# Shaping a minibinder against the 5-oxoprolinase subunit PxpA

An arginine in a loop of the target stood out at this binding site, because a strand and the C-terminal tail of the starting binder both converged on it. The target was the 5-oxoprolinase subunit PxpA from Actinomycetota, and the design was a 64-residue minibinder. Every structure and effect described here came from a computational model, and none was measured.

Target sequence: MVLAAIDLNADLAEEAGDDEALYPFLSSANVCCGRHAGGPEAMTKAVQAAIKHDVVIGAHVGYEDRENFGRFDVEMDYDSLRKLTFDQIHDLLDIVGTQSATMKYVKPHGALYHRIGNDPEQAAAVIDAIAEINPELHVLVPDTEIIKSTAANAGLTVIHEFFADRAYLPEGTLVPRSIPNSVLHDADQISERVLSWLEHGNIAASDGSQVSVDAKSICLHGDTPGAVASAASIYQRCKSAGYEIKSWMDN

Starting binder: MDYYLYFTDGEYFYIDSDGEVLFFNLYDYEEYRGSVEDLTPRQRRFLERTLEYFEEHGRFPDFI

A model of the two together, with the target as the first chain:
Amino acid sequence: MVLAAIDLNADLAEEAGDDEALYPFLSSANVCCGRHAGGPEAMTKAVQAAIKHDVVIGAHVGYEDRENFGRFDVEMDYDSLRKLTFDQIHDLLDIVGTQSATMKYVKPHGALYHRIGNDPEQAAAVIDAIAEINPELHVLVPDTEIIKSTAANAGLTVIHEFFADRAYLPEGTLVPRSIPNSVLHDADQISERVLSWLEHGNIAASDGSQVSVDAKSICLHGDTPGAVASAASIYQRCKSAGYEIKSWMDN
Amino acid sequence: MDYYLYFTDGEYFYIDSDGEVLFFNLYDYEEYRGSVEDLTPRQRRFLERTLEYFEEHGRFPDFI
């Protein structure tokens, strides 16, 4: 089956790239909630830009570790992480509300994204905070049994992603960032991978084998050199092939 | 085994099998290779934190 539409998401409000140049190509904006980067001013600008470009807004929540950009996992108990998650989402909701917009999803940042895939206590803390705020919110999370079952038990809809700028292992996980060639930088290579994935549901893994990726959204990291060119290439080539860049929320 | 430690997606540390550390900047090909002596304070703190993490956990931090 060939999809007529596909989502493209990127991290915004992290003060780490050319956010404004990305918005024309995105359908979903992961808006940093001020703890791993950015702050209220960056959040306000990101929400305004998302409204201007008709981009769906989601909360990009991270560990409170600005010095390391939320890239180191942190030992936290359930109550502390639940509060940290809740407060971040609530802060973005306040800004979104003042601009008469809505927030539709949550995507954890960096190390938190990985940690909740494998840690039942932290998974529960993050999921419970989201469900307490609004069980209609979708969650972009790793494809692991721990986080999937935790989200399902809380009644949350899970969305999985295809990471257009990352190499995959044969088992369907990402090549760790510490391994050579784990991050892709060439816009033509990236957009060719996206088209192949849209057409076949698979891509070449790091060992040359084919790996299947079941996802409803494409992730592109905005701080990669050439990220704007990659976003533009994905957008243009998908459109030329008969696909629309559009949120899964609008299907 | 060689390692890449991304400070940003375009700025990374390379650690070779002998433990030598080089810094690379994909945004500026004329400065493709640099020594650790040329790091900004933030780049140096990130490298030191990452190496400390490795000493503590036997692996490098990973993130999406």

That arginine, Arg177, met binder Tyr6 and Asp9 as well as the tail, Asp62 to Ile64. The binder's first strand made a backbone hydrogen bond with target Ser178, and its helix lay against target Glu67, Phe72 and Asp73. Each variant was built on the best design so far, called the baseline, and compared with it.

## 1. Arg45→Gln + Pro61→Glu

Binder Arg45, in the helix, formed a salt bridge with target Glu67, while Pro61, just before the tail, rested on target Phe72. The variant ranked lower and was dropped. The model could not place it reliably, so its contacts were unknown. Losing either the charge pair or proline's rigid, nonpolar ring could have been responsible.

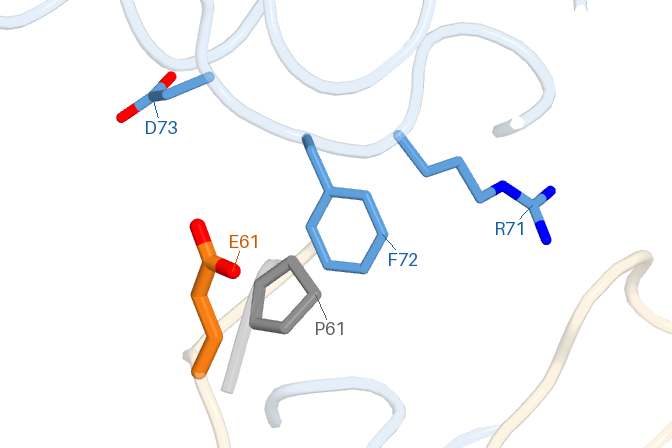
Pro61→Glu near target Arg71, Phe72 and Asp73, with the old side chain gray, the new one orange and the target's residues blue. Each close-up shows one of several predicted models, with close polar atoms joined by dashes; the text follows the consensus of the predictions, so the two can differ.

## 2. Leu26→Ala + Arg45→Gln

The same mutation of Arg45 was paired with a shortening of Leu26, which lay against target His185 from the third strand. The ranking was about level, and the baseline stayed. Ala26 had no consistent partner, while Gln45 hydrogen-bonded to target Glu67. The salt bridge therefore seemed dispensable, casting suspicion on Pro61→Glu in the previous variant.

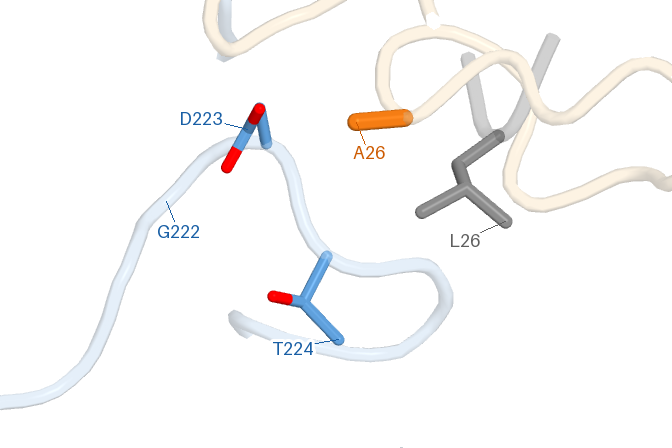
Leu26→Ala near target Gly222, Asp223 and Thr224, with the old binder overlaid on the new pose.

## 3. Tyr3→Ile + Phe63→Ile

Binder Tyr3 grazed target Ser178. Phe63 sat among target Arg71, Gly110 and Arg177, its backbone hydrogen-bonded to Arg166 and Arg177. By the model, this variant was about as likely to bind as the baseline, and it was not kept. Ile63 lost those hydrogen bonds but retained the packing and added target Ala111, suggesting that an aromatic ring was not essential.

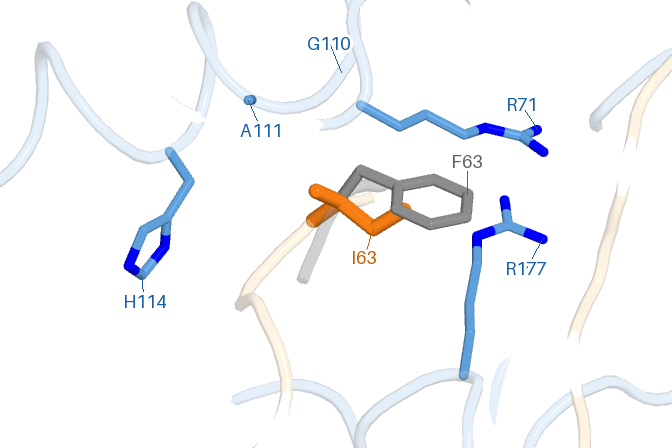
Phe63→Ile among target Arg71, Gly110, Ala111 and Arg177.

## 4. Phe7→Trp + Phe63→His

The backbone of binder Phe7 hydrogen-bonded to target Arg71, which Phe63 also touched. Replacing both made no real difference to the ranking, so the baseline stood. Trp7 only brushed Arg71. His63 preserved phenylalanine's contacts and added a hydrogen bond to target Arg177, so a polar ring appeared acceptable here.

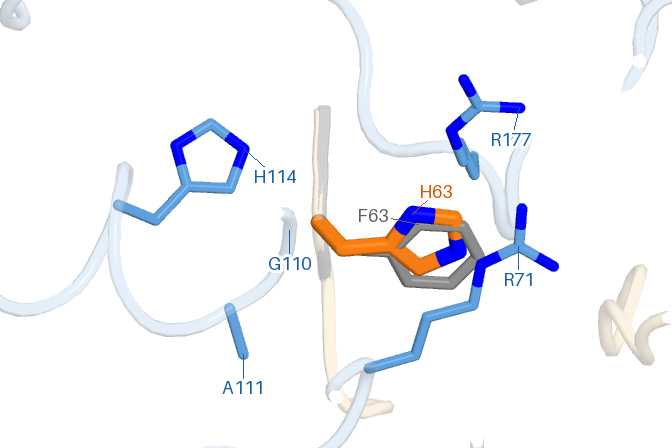
Phe63→His beside target Arg71, Gly110, His114 and Arg177.

## 5. Ile64→Met

The binder's last residue nestled against target Tyr113, His114 and Phe163, with backbone hydrogen bonds to His114 and Arg177. With methionine there, the design was expected to be a weaker binder and was discarded. No dependable pose emerged. As the only mutation, it carried the blame, perhaps because a long, flexible chain fitted this aromatic pocket less well than compact, branched isoleucine.

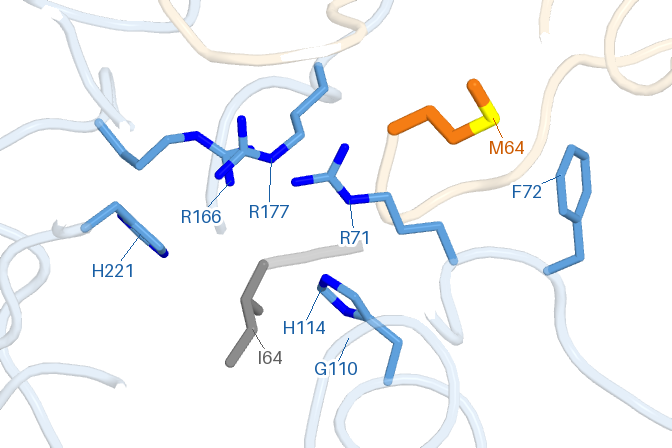
Ile64→Met near target His114, Arg166, Arg177 and His221, with the variant overlaid on the earlier pose.

## 6. Leu26→Tyr + Asp62→Gln

Binder Leu26 touched target His185, while Asp62 lay on target Pro176 and hydrogen-bonded to the backbone of Arg177. The variant ranked alongside the baseline without replacing it. Tyr26 extended to target Pro225, and Gln62 reached His114 but gave up the hydrogen bond. The added packing may have offset the lost contacts.

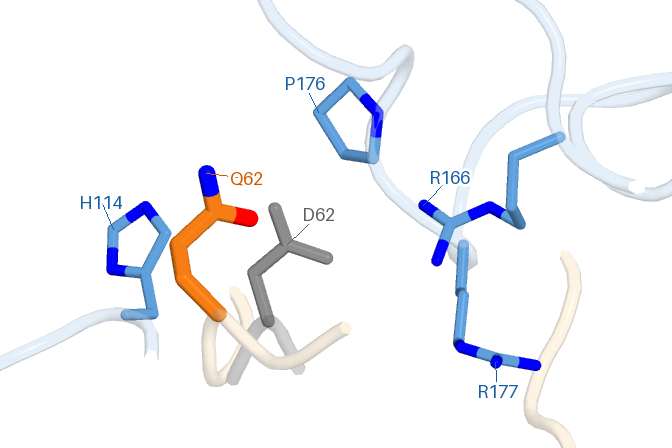
Asp62→Gln beside target His114, Arg166, Pro176 and Arg177.

## 7. Asp62→Trp + Ile64→Val

These mutations enlarged the binder residue on target Pro176 and trimmed the one in the aromatic pocket. Binding became less likely, by the model, and both were dropped. The pose was too uncertain to interpret. Tryptophan may have crowded the tail, or valine may have underfilled the pocket, but their effects could not be separated.

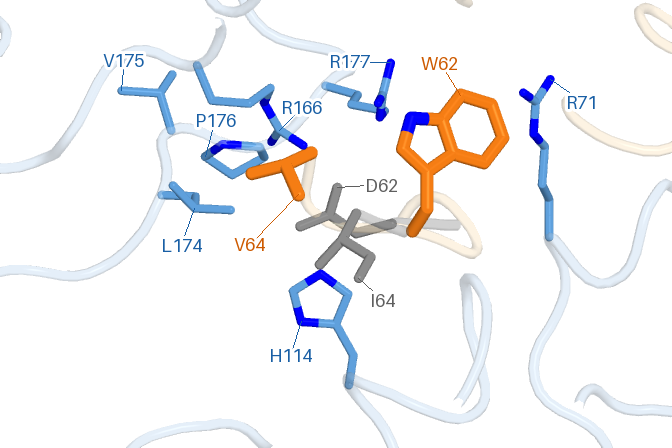
Asp62→Trp + Ile64→Val near target His114, Pro176 and Arg177, with the variant overlaid on the earlier pose.

## 8. Tyr3→Asn + Asp9→Trp

Binder Tyr3 made only glancing contact with target Ser178. Asp9, in a loop, had a salt bridge to target Arg177 and a hydrogen bond to Thr224, but sat near the like charges of Asp165 and Asp223. Predicted binding was essentially unchanged, and the baseline remained. Asn3 had no lasting contact, and Trp9 skimmed target Ala16 and Asp223. Aspartate's attractions and repulsions may have roughly cancelled.

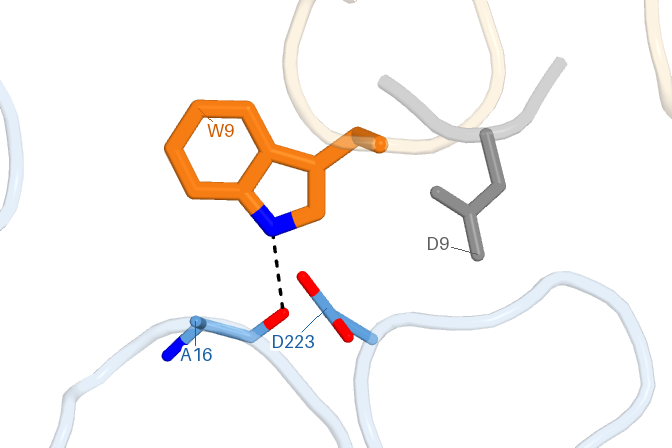
Asp9→Trp near target Ala16 and Asp223, with the old binder overlaid on the new pose.

## 9. Gly10→Ser + Tyr27→Arg

Binder Gly10 lightly touched target Asp223 and Pro225. Tyr27, on the third strand, hydrogen-bonded to the backbone of that aspartate and leaned on the proline. This variant ranked higher and became the baseline. Ser10 merely grazed Pro225, and Arg27 found no steady partner. Elsewhere, binder Asp9 switched its salt bridge from target Arg177 to Arg71, and binder Arg42 reached target Glu67. The contacts did not clearly explain the gain, although added positive charge near the acidic Asp223 might have helped.

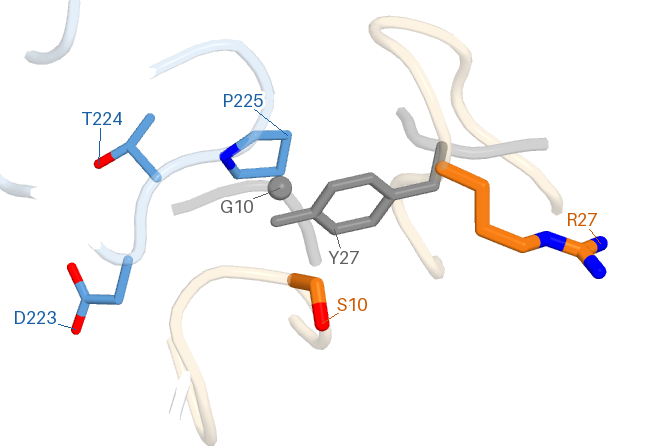
Gly10→Ser + Tyr27→Arg beside target Asp223, Thr224 and Pro225.

## 10. Tyr29→Thr + Phe60→Asp

Both binder residues sat in loops, Tyr29 against target Gly226 and Phe60 against Ser178. The result was expected to be a much weaker binder and was rejected. The model settled on no trustworthy arrangement. Exchanging large rings for small polar groups probably cost packing, though neither mutation could be blamed alone.

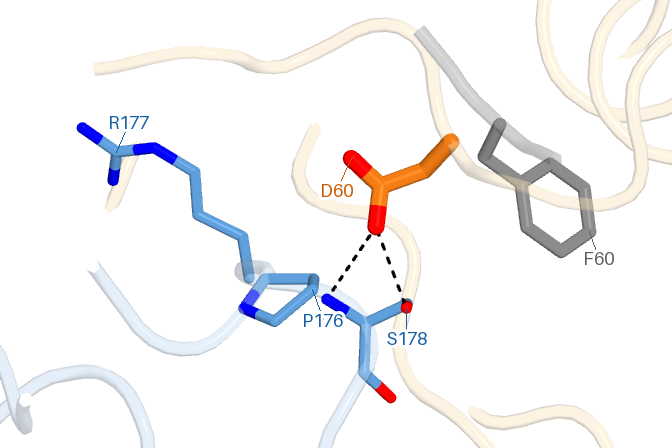
Phe60→Asp near target Pro176, Arg177 and Ser178.

## 11. Pro61→Phe + Ile64→Phe

Binder Pro61 rested on target Phe72, and Ile64 occupied the pocket of target Tyr113, His114 and Phe163. The variant ranked far lower and was abandoned. It could not be positioned with confidence. A ring may have been too bulky for the pocket, and removing proline may have loosened the approach to the tail.

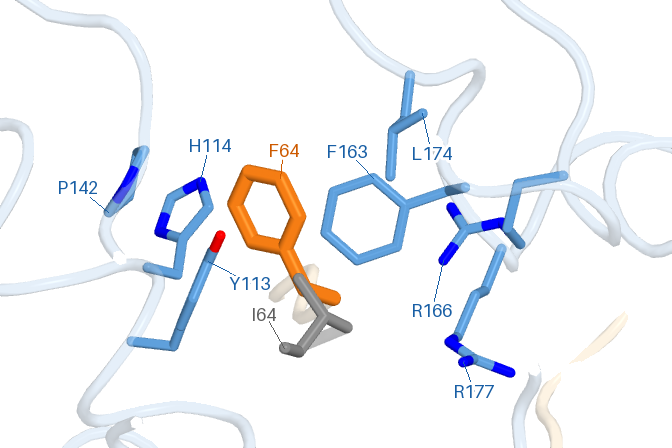
Ile64→Phe among target Tyr113, His114, Phe163 and Leu174.

## 12. Tyr4→Leu + Phe46→Ile

Binder Tyr4 paired its backbone with target Ser178 and touched Pro180, while Phe46, in the helix, met target Phe72. The ranking hardly moved, and neither mutation was kept. Leu4 maintained both of tyrosine's interactions, suggesting that they needed no ring. Ile46 left Phe72 for faint contact with target Glu67 and Asn68.

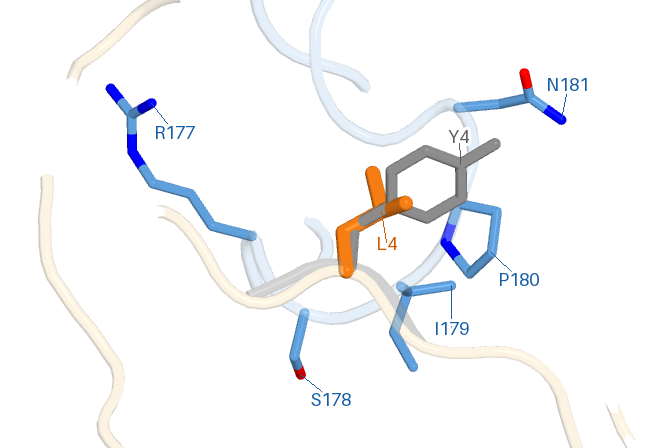
Tyr4→Leu along target Ser178, Ile179 and Pro180.

## 13. Phe60→Ile

Here the binder's Phe60, which lay against target Ser178, was changed alone. The model judged the variant less likely to bind, so the baseline held. Ile60 still touched Ser178, but binder Tyr3 lost target Ile179 and binder Arg42 lost target Glu67, while other contacts formed. The local contact did not explain the decline; possibly the ring helped to position the tail.

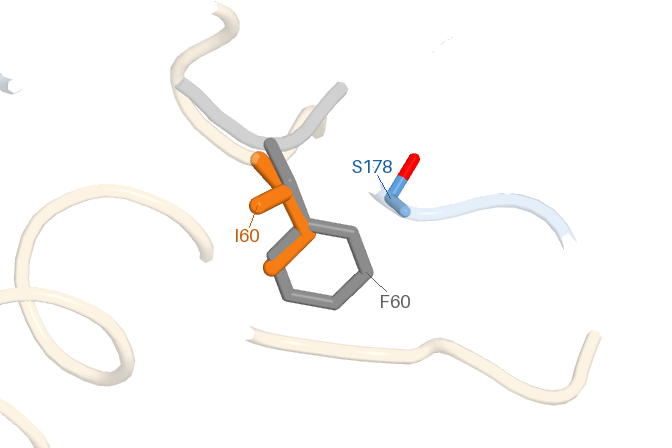
Phe60→Ile next to target Ser178.

## 14. Phe7→Tyr + Asp62→Leu

In this baseline, binder Phe7 scarcely reached target Arg71, and Asp62 still held target Pro176 and the backbone of Arg177. The variant fell far down the ranking and was discarded. No reliable complex was predicted. Since glutamine had been tolerated at position 62, that site may have preferred a polar side chain, although Tyr7 could also have contributed.

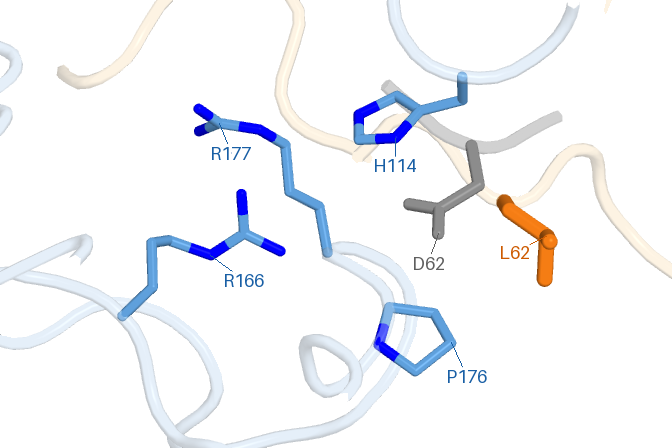
Asp62→Leu near target His114, Arg166, Pro176 and Arg177.

## 15. Tyr4→Val

This mutation altered only the binder strand residue that paired with target Ser178 and touched Pro180. The design was expected to be a stronger binder, and Val4 joined the baseline. Both interactions persisted and no new ones appeared, so contacts offered no explanation. Valine's β-branched shape favors strands more than leucine's does, and it may have steadied the backbone pairing.

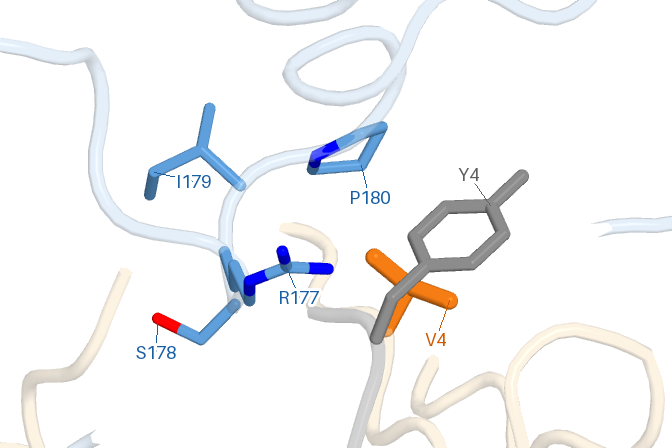
Tyr4→Val along target Arg177, Ser178, Ile179 and Pro180.

## 16. Leu26→Gln + Phe63→Leu

Binder Leu26 lay on target His185, and Phe63 now touched target Arg71, Gly110, Ala111 and Arg177. The pair ranked lower and was not carried forward. Gln26 shifted to target Pro225, while Leu63 lost Ala111. Leucine may have fitted less well than isoleucine or a flat ring, but the effect of Gln26 was not isolated.

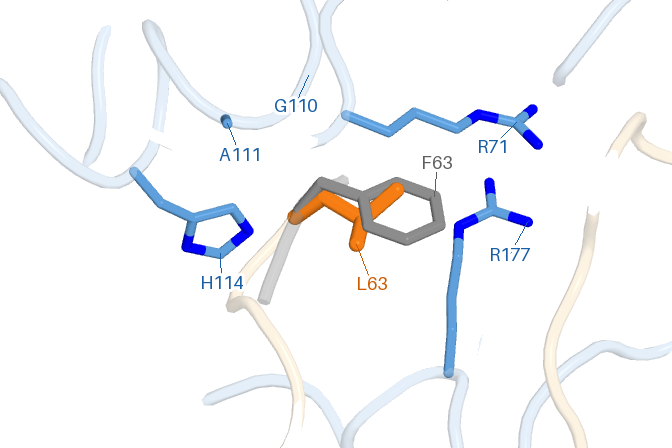
Phe63→Leu among target Arg71, Gly110, Ala111 and Arg177.

## 17. Thr50→Ala + Phe60→Ser

Binder Thr50, in the helix, was at the edge of target Phe72, and Phe60 rested on target Ser178. By the model, this variant was less likely to bind, and it was set aside. Ala50 stayed marginal, Ser60 only brushed the target, and binder Phe63 lost its packing against target Arg71, Gly110 and Arg177. That fitted the idea that Phe60 supported the tail.

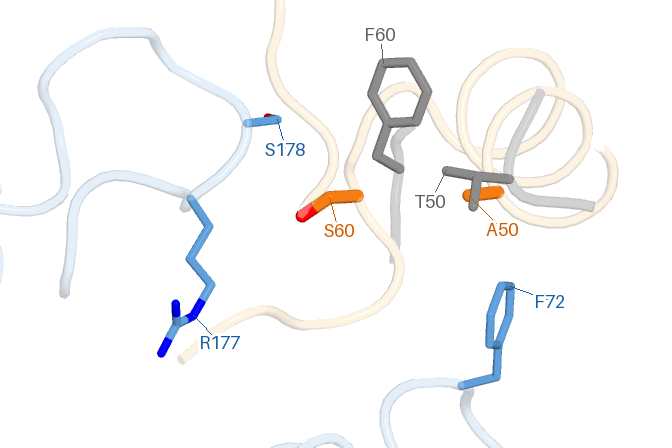
Thr50→Ala + Phe60→Ser near target Phe72, Arg177 and Ser178.

## 18. Thr50→Ser + Phe63→Tyr

Binder Thr50, lightly touching target Phe72, lost a methyl group, while Phe63, seated against target Arg71, Gly110, Ala111 and Arg177, gained a hydroxyl. The variant ranked higher, and both mutations were kept. Ser50 remained peripheral. Tyr63 retained all of the packing and added a hydrogen bond from its backbone to Arg177. A better-seated tail was a plausible cause, though a contribution from Ser50 could not be excluded.

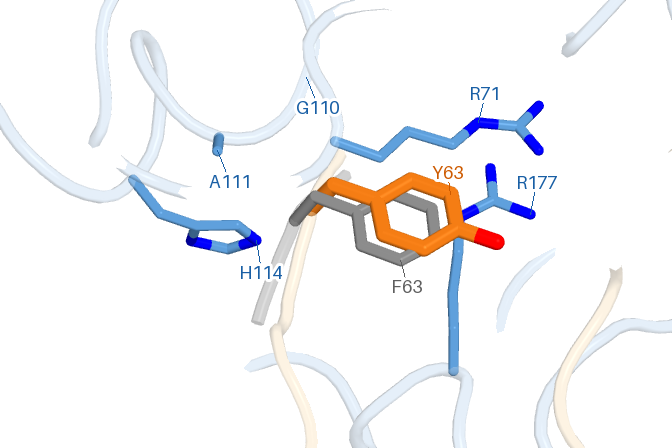
Phe63→Tyr among target Arg71, Gly110, Ala111, His114 and Arg177.

## What this target wanted from a binder

The best design was variant 18, which ranked far higher than the start and had a confidently predicted interface. It carried Tyr4→Val + Gly10→Ser + Tyr27→Arg + Thr50→Ser + Phe63→Tyr.

Final binder: MDYVLYFTDSEYFYIDSDGEVLFFNLRDYEEYRGSVEDLTPRQRRFLERSLEYFEEHGRFPDYI

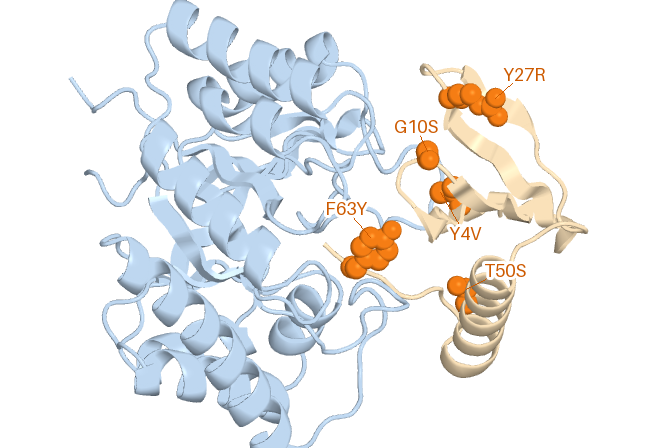
The whole final complex, with the target pale blue, the binder pale orange and the side chains that differ from the start as orange spheres.

Above all, the predictions favored a closely fitted tail. They preferred isoleucine at binder position 64, against target Tyr113, His114 and Phe163. Position 63 was more permissive, with tyrosine packed against target Arg71 and Arg177 in the best design. A polar residue at 62, proline at 61 and phenylalanine at 60 completed the favored pattern.

On one side of the tail, the predictions favored valine at binder position 4, pairing backbone to backbone with target Ser178. On the other, binder Phe46, Arg49 and Tyr53 gathered around target Phe72. Binder positions 3, 9, 26, 45 and 46 each tolerated some change, and Ser10 with Arg27 helped as a pair despite little direct contact.

The clearest things to avoid, each tested alone, were methionine at 64 and isoleucine at 60. Paired mutations also argued, less directly, against resizing residue 64, putting small polar groups at 60, replacing Pro61 or placing a large hydrophobic side chain at 62.